Biochemist: The target is 4-hydroxybenzoyl-CoA thioesterase from Novosphingobium.

Target sequence: MIFETSTQVRFAHVDPAGIVFYPRYFEMVNGAVEDWFAQSLGASFKTMHIDGGYGTPTVKLEVTFLSPSRLGDELTIRITPRVLGRTSCHINVVFTGEGRDRLNADIVLVCMDLNDHKARPWPDFIREKIAAQLVEAPSQA

Starting minibinder: HNPPKEPSLKIRIIIKFDPDGPMKLVIEFEFDFPSGEPGPIYLKILELLHKFFKQGDYTEEKLKELAEVIRKEFASRGVNIEELIVVLEPSQ

Modelled complex:
Amino acid sequence: MIFETSTQVRFAHVDPAGIVFYPRYFEMVNGAVEDWFAQSLGASFKTMHIDGGYGTPTVKLEVTFLSPSRLGDELTIRITPRVLGRTSCHINVVFTGEGRDRLNADIVLVCMDLNDHKARPWPDFIREKIAAQLVEAPSQA
Amino acid sequence: HNPPKEPSLKIRIIIKFDPDGPMKLVIEFEFDFPSGEPGPIYLKILELLHKFFKQGDYTEEKLKELAEVIRKEFASRGVNIEELIVVLEPSQ
């Protein structure tokens, strides 16, 4: 199972040459991760923070910039969990547009207790839902 | 009965160069902040990197200039960076 969402490149996303600013990609990633948690894992960030007292900060970001995205492009964002640890999760995020890969990101998320800012185990229901979605890195069939 | 914790922020930025392929960027944070998330720091670093990549010049001299810009930007924000490593590495 692969979580998918879309966004359109708007004026706020681009530099003067009409190319998407790198920080705007990261903001799109953050929004997509939030949507993945809410829509696919059953855990809105509001509920996690207010009721659960935990969050999921990014502690590592590895980004490959494959081709530029331009004003007006329609981008598809796909999230695939690759590795599930006790307190961490490795995810892959791919942006595509017009059949071309734009950006590939490998991200490490950590479940963090907001009271002491230390890593903590994922709640069981989140762990179970992520585990059900795990996809090995692509291989040549 | 713990001693007071001082904020600790270490940033490692690796630009992986492939002359025949795409450039990769690895940003890794090691932080021990009582109240901080790295999100705003990632955004500022990515902004500075976007400007850097548009120059098209990835020499060691330009990497040192980028590191100095990063240090100055975070110093102006009152962020103490314990360690900043900015390097260019082969993608292999």

Structural biologist: All structures and binding effects here are computed predictions, not laboratory measurements.

Biochemist: Does Leu25Ile strengthen the binder's hold on the target?

Structural biologist: No, predicted binding stays roughly where it was. Either side chain on this strand lies against target Phe65, with a backbone hydrogen bond to Val63. Isoleucine also reaches target Tyr22, but we keep the starting design as the working design.

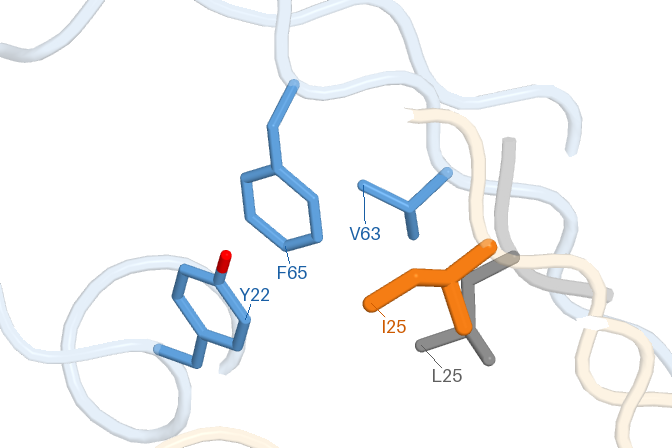
Leu25Ile beside target Tyr22, Val63 and Phe65, with the old side chain gray, the new one orange and target residues blue. Throughout, dashed lines are the polar contacts of just the one model drawn; some don't hold up in repeat predictions, and the text doesn't count them.

Biochemist: Pro34Phe: good idea or bad?

Structural biologist: Neither, as predicted binding holds steady. This loop position trades a backbone hydrogen bond to target His117 for contact with Lys118. Proline stays.

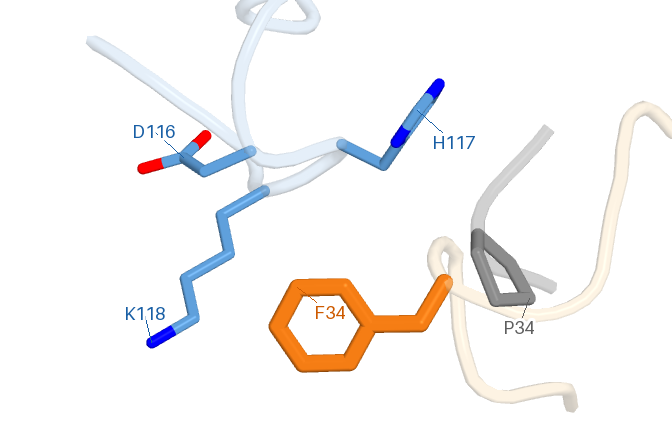
Pro34Phe near target Asp116, His117 and Lys118.

Biochemist: What's the verdict on Met23Val+Ile27Tyr?

Structural biologist: Unfavorable: weaker predicted binding, so both are dropped. The original residues make backbone hydrogen bonds to target Phe65 and Leu61, respectively. The variant's placement is too uncertain to interpret, and neither change can be singled out.

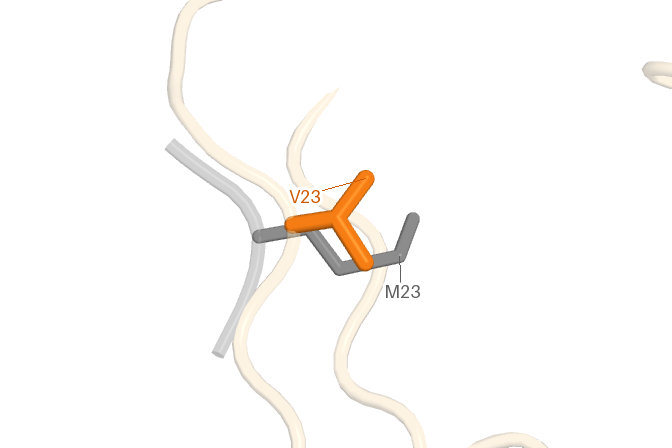
Met23Val, with no target residue near enough to draw.

Biochemist: Suppose we introduce Lys54Met. What happens?

Structural biologist: Probably little change. The helix lysine forms a salt bridge with target Asp15, whereas methionine only grazes Asp15 and Ala17. The bridge seems dispensable, though lysine stays.

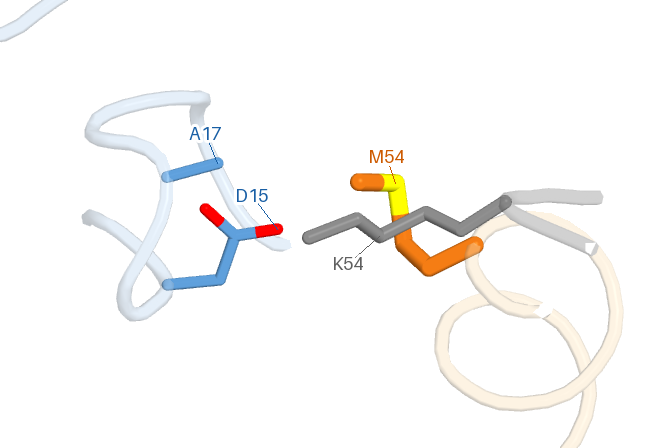
Lys54Met near target Asp15 and Ala17.

Biochemist: Does His50Lys weaken binding?

Structural biologist: No, predicted binding looks unaffected. This helix histidine hydrogen-bonds to target Asp15 and rests against Phe21 and Tyr22. Lysine instead meets target Pro23 and pairs with Glu27, but sits near positively charged Arg24. Gains and losses may cancel, and we keep histidine.

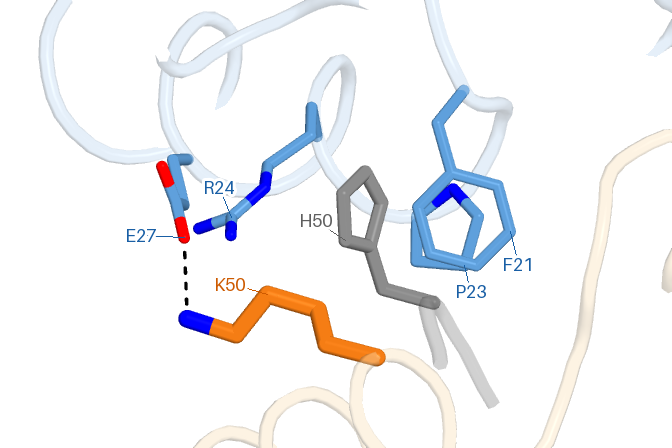
His50Lys near target Phe21, Pro23, Arg24 and Glu27, with the old binder overlaid on the new pose.

Biochemist: Does Leu43Phe tighten the grip?

Structural biologist: No, the prediction is about the same. Leucine sits on the helix against target Pro23, Phe26 and Glu27. Phenylalanine finds no consistent contact, and binder Phe53 leaves target Tyr22. The contacts don't explain why this costs so little. Leucine stays.

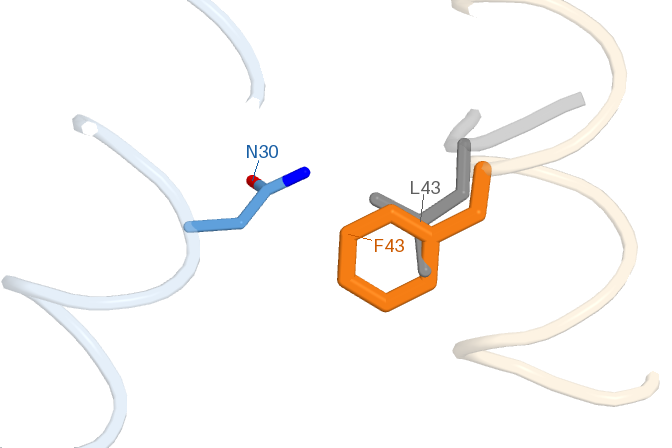
Leu43Phe near target Asn30, with the old binder overlaid on the new pose.

Biochemist: Is Leu43Phe+Lys54Tyr a good idea or a bad one?

Structural biologist: Neither; predicted affinity holds. Leucine's packing and lysine's bridge to target Asp15 both go, and neither ring settles on the target. That suggests some slack at these helix positions. We adopt neither change.

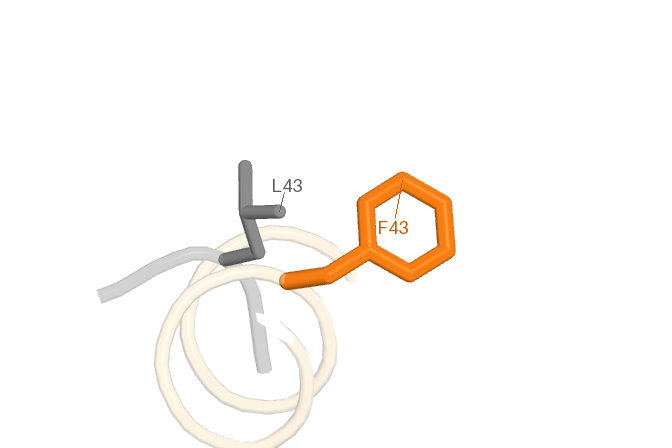
Leu43Phe, with the old binder overlaid on the new pose and no target residue near enough to draw.

Biochemist: And the verdict on Pro22Phe+Leu43Val?

Structural biologist: Indifferent: no real predicted change. Loop residue Pro22 touches target Thr64 and Leu66, while phenylalanine keeps only Leu66. The shorter valine just brushes leucine's former partners. The working design stands.

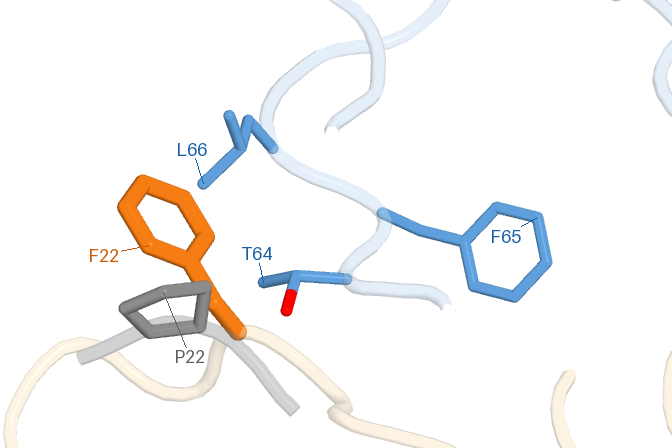
Pro22Phe near target Thr64, Phe65 and Leu66.

Biochemist: What would Met23Phe do?

Structural biologist: Probably very little. This loop residue holds target Phe65 through a backbone hydrogen bond, which phenylalanine preserves. The ring adds no contact, so methionine remains.

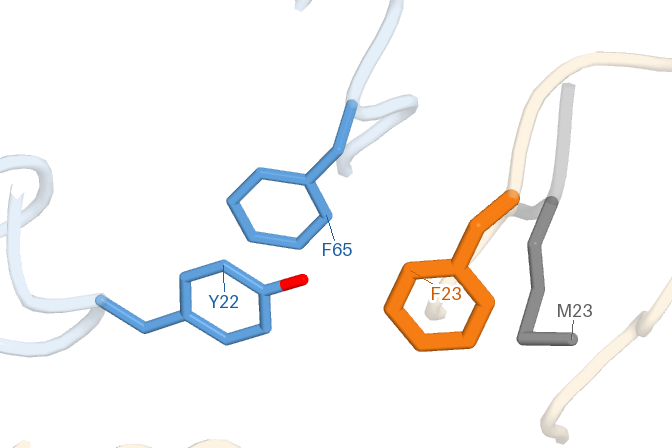
Met23Phe near target Tyr22 and Phe65.

Biochemist: Does Val26Gln weaken binding?

Structural biologist: No, it looks neutral in the prediction. The strand valine rests on target Glu62, while glutamine only skims Glu62 and Val63. Its polar amide gains no hydrogen bond there, and we retain valine.

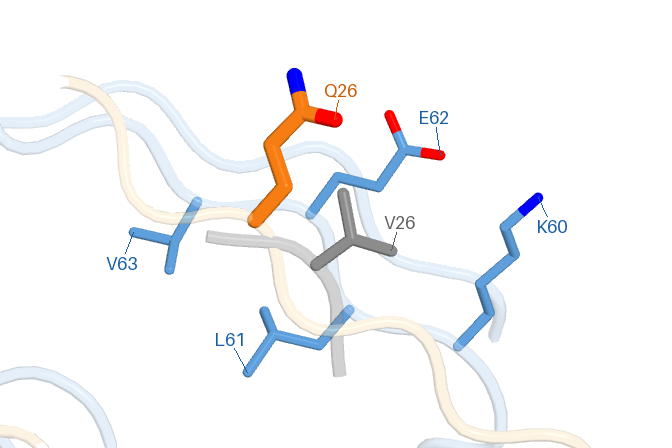
Val26Gln near target Lys60, Leu61, Glu62 and Val63.

Biochemist: Does Leu25Gly strengthen the hold?

Structural biologist: No, predicted binding gets weaker, and the binder can't be placed reliably. Glycine removes the side chain covering target Phe65 and may loosen the strand that pairs with Val63. Since isoleucine is tolerated, hydrophobic bulk probably matters here. Glycine is rejected.

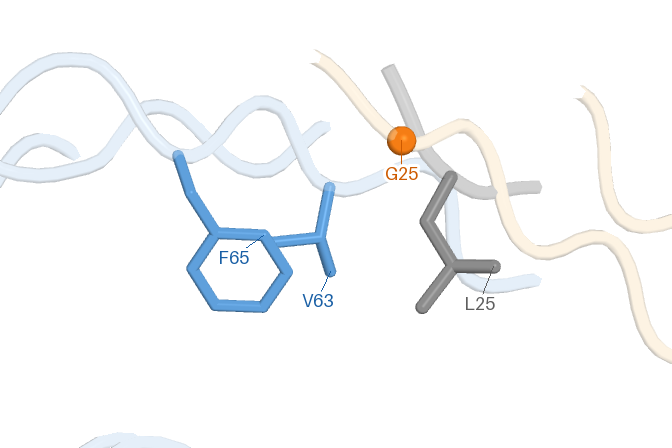
Leu25Gly near target Val63 and Phe65.

Biochemist: Lys5Ala+Glu37Lys: good or bad?

Structural biologist: Neither, with predicted binding level. Loop position 5 has no stable target contact either way. Helix residue Glu37 grazes target His49 and Met112, which lysine doesn't maintain. Binder Tyr42 gains a hydrogen bond to target Asn30, but the pair isn't kept.

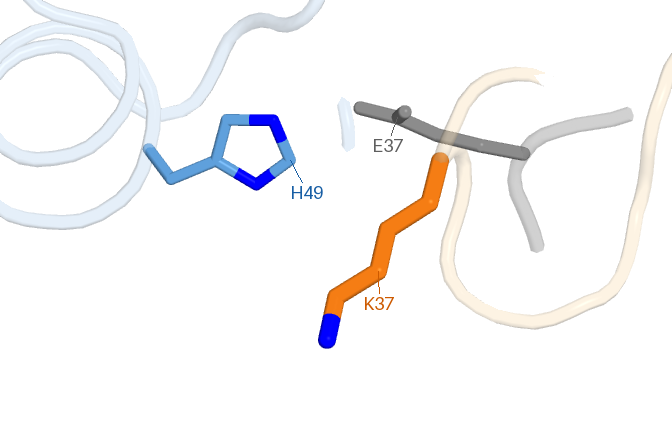
Glu37Lys near target His49, with the old binder overlaid on the new pose.

Biochemist: What's the verdict on Lys54Asp?

Structural biologist: Indifferent: predicted binding hardly moves. The bridge to target Asp15 gives way to two neighboring negative charges. Tolerance even of that suggests this charge pair contributes little. We stay with lysine.

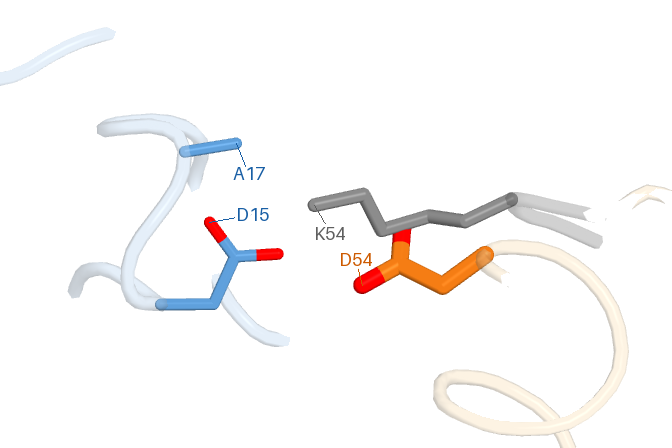
Lys54Asp near target Asp15 and Ala17.

Biochemist: Suppose we make Phe29Leu?

Structural biologist: Binding would likely improve, and this becomes the working design. The strand keeps its backbone hydrogen bond to target Val59, while binder Tyr42 gains one to the backbone of target Lys60. Perhaps the smaller side chain lets the binder's helix and strand settle better.

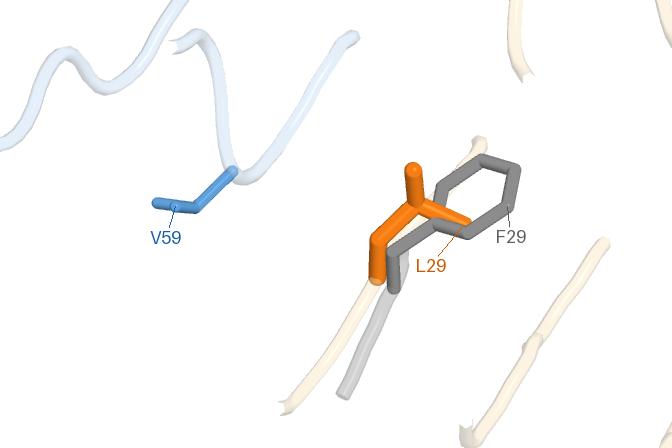
Phe29Leu beside target Val59.

Biochemist: Does Pro38Leu weaken binding?

Structural biologist: No, it's predicted to strengthen it, so we carry it forward. Proline lies against target Pro57, while leucine only brushes Pro57 and Thr58. Binder Ser35 now meets Pro57, binder Pro34 swaps its hydrogen bond to target His117 for packing, and binder Tyr42 loses its bond to target Lys60. Removing proline may relax the helix, but the contacts give no clear explanation.

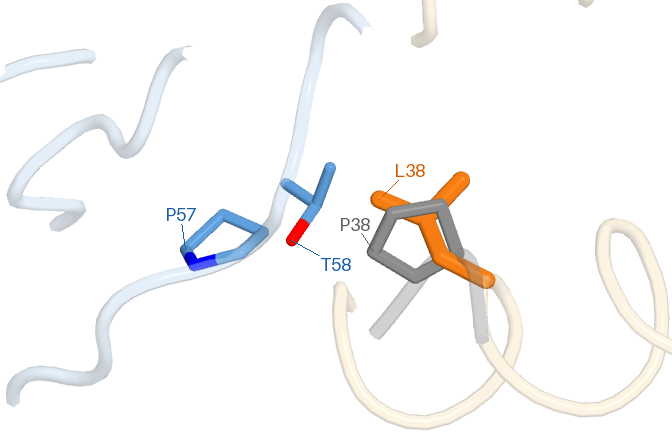
Pro38Leu near target Pro57 and Thr58.

Biochemist: Does Tyr42Ser strengthen the hold?

Structural biologist: No, predicted binding gets much weaker. Tyrosine extends from the helix to target Phe26, Thr58 and Leu61, and hydrogen-bonds to Thr58's backbone. Serine keeps none of this, presumably because its hydroxyl is on too short a side chain. Binder Lys24 also loses its salt bridge to target Glu62. Tyrosine stays.

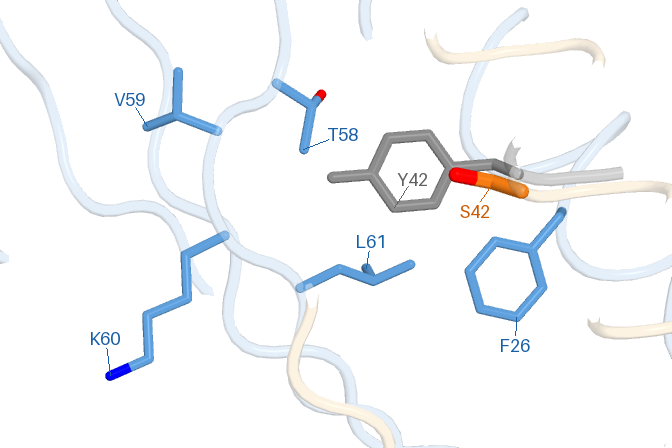
Tyr42Ser near target Phe26, Thr58, Val59, Lys60 and Leu61.

Biochemist: Lys24His: good idea or bad?

Structural biologist: Bad; predicted binding drops, so we keep lysine. On the strand, histidine touches target Glu62 and Thr64, but replaces the Glu62 salt bridge with a hydrogen bond. Binder Phe31 and Ser35 also leave target Pro57, and binder Tyr42 shifts its hydrogen bond from target Thr58 to Lys60. A mostly uncharged histidine may suit the glutamate less well.

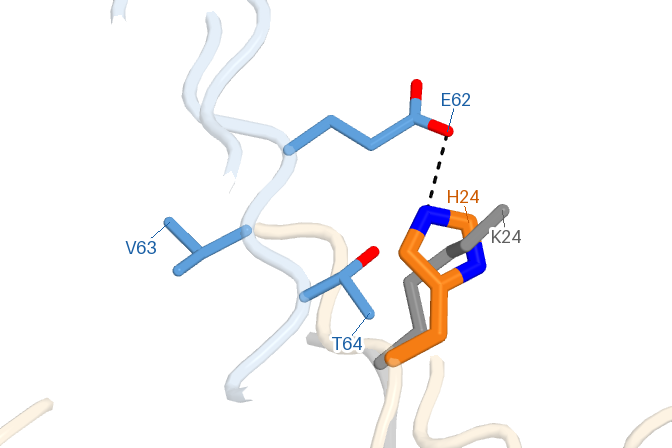
Lys24His near target Glu62, Val63 and Thr64.

Biochemist: What's the verdict on Leu25Ile+Leu38Val?

Structural biologist: Favorable: stronger predicted binding, and both join the working design. Isoleucine preserves leucine's contacts with target Tyr22, Val63 and Phe65, while valine sits against Pro57, which Leu38 only brushes. Binder Val26 and Phe31 gain contacts with target Lys60 and Val59, respectively, and binder Tyr42 regains its bond to Lys60's backbone. Leu25Ile alone is neutral in the starting design, but that doesn't settle the credit in this one.

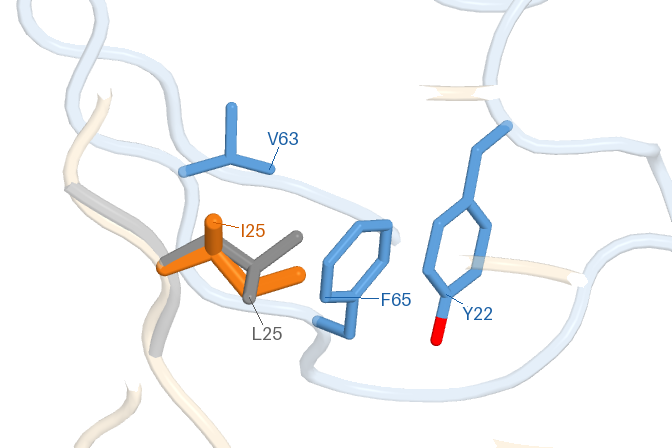
Leu25Ile beside target Tyr22, Val63 and Phe65.

Biochemist: Suppose we introduce Pro22Val+Tyr42Phe?

Structural biologist: Binding would probably weaken sharply, so neither is kept. Valine only skims target Thr64, Phe65 and Leu66, loosening proline's packing. Phenylalanine still lies against target Phe26 and the stretch from Thr58 to Leu61, but loses tyrosine's hydrogen bonds to the backbone of Thr58, Val59 and Lys60. I suspect the missing hydroxyl, though this step doesn't separate the changes.

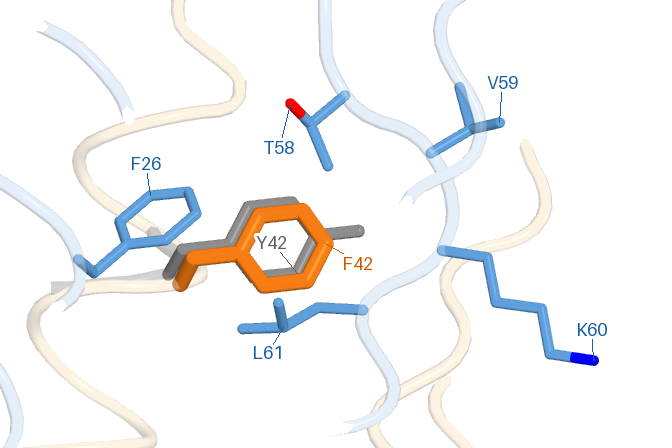
Tyr42Phe near target Phe26, Thr58, Val59, Lys60 and Leu61.

Biochemist: Which design comes out best overall?

Structural biologist: The one carrying Leu25Ile+Phe29Leu+Pro38Val relative to the start. Its predicted binding is far better, and its interface is modelled with confidence.

Final minibinder: HNPPKEPSLKIRIIIKFDPDGPMKIVIELEFDFPSGEVGPIYLKILELLHKFFKQGDYTEEKLKELAEVIRKEFASRGVNIEELIVVLEPSQ

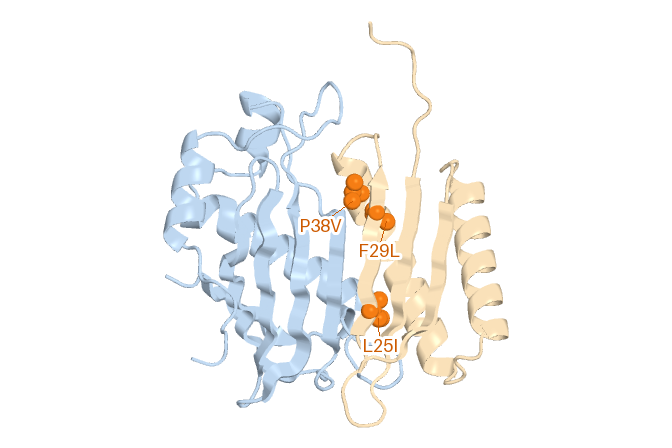
The final complex, with the target pale blue, the binder pale orange and side chains that differ from the start as orange spheres.

Biochemist: What does this target want from a binder?

Structural biologist: The predictions favor a strand whose backbone pairs with target Phe65, Val63, Leu61 and Val59 through binder positions 23, 25, 27 and 29. They favor isoleucine or leucine at 25, leucine over phenylalanine at 29, and lysine at 24 facing target Glu62.

On the binder's helix, they favor tyrosine at 42, offering a ring to target Phe26 and Leu61 and a hydroxyl to the nearby backbone. Valine or leucine at 38, beside target Pro57, is preferred to proline. Positions 43, 50 and 54 touch the target but tolerate the changes tried.

They argue against glycine at 25, histidine at 24 and serine at 42, and against the pairs Met23Val+Ile27Tyr and Pro22Val+Tyr42Phe.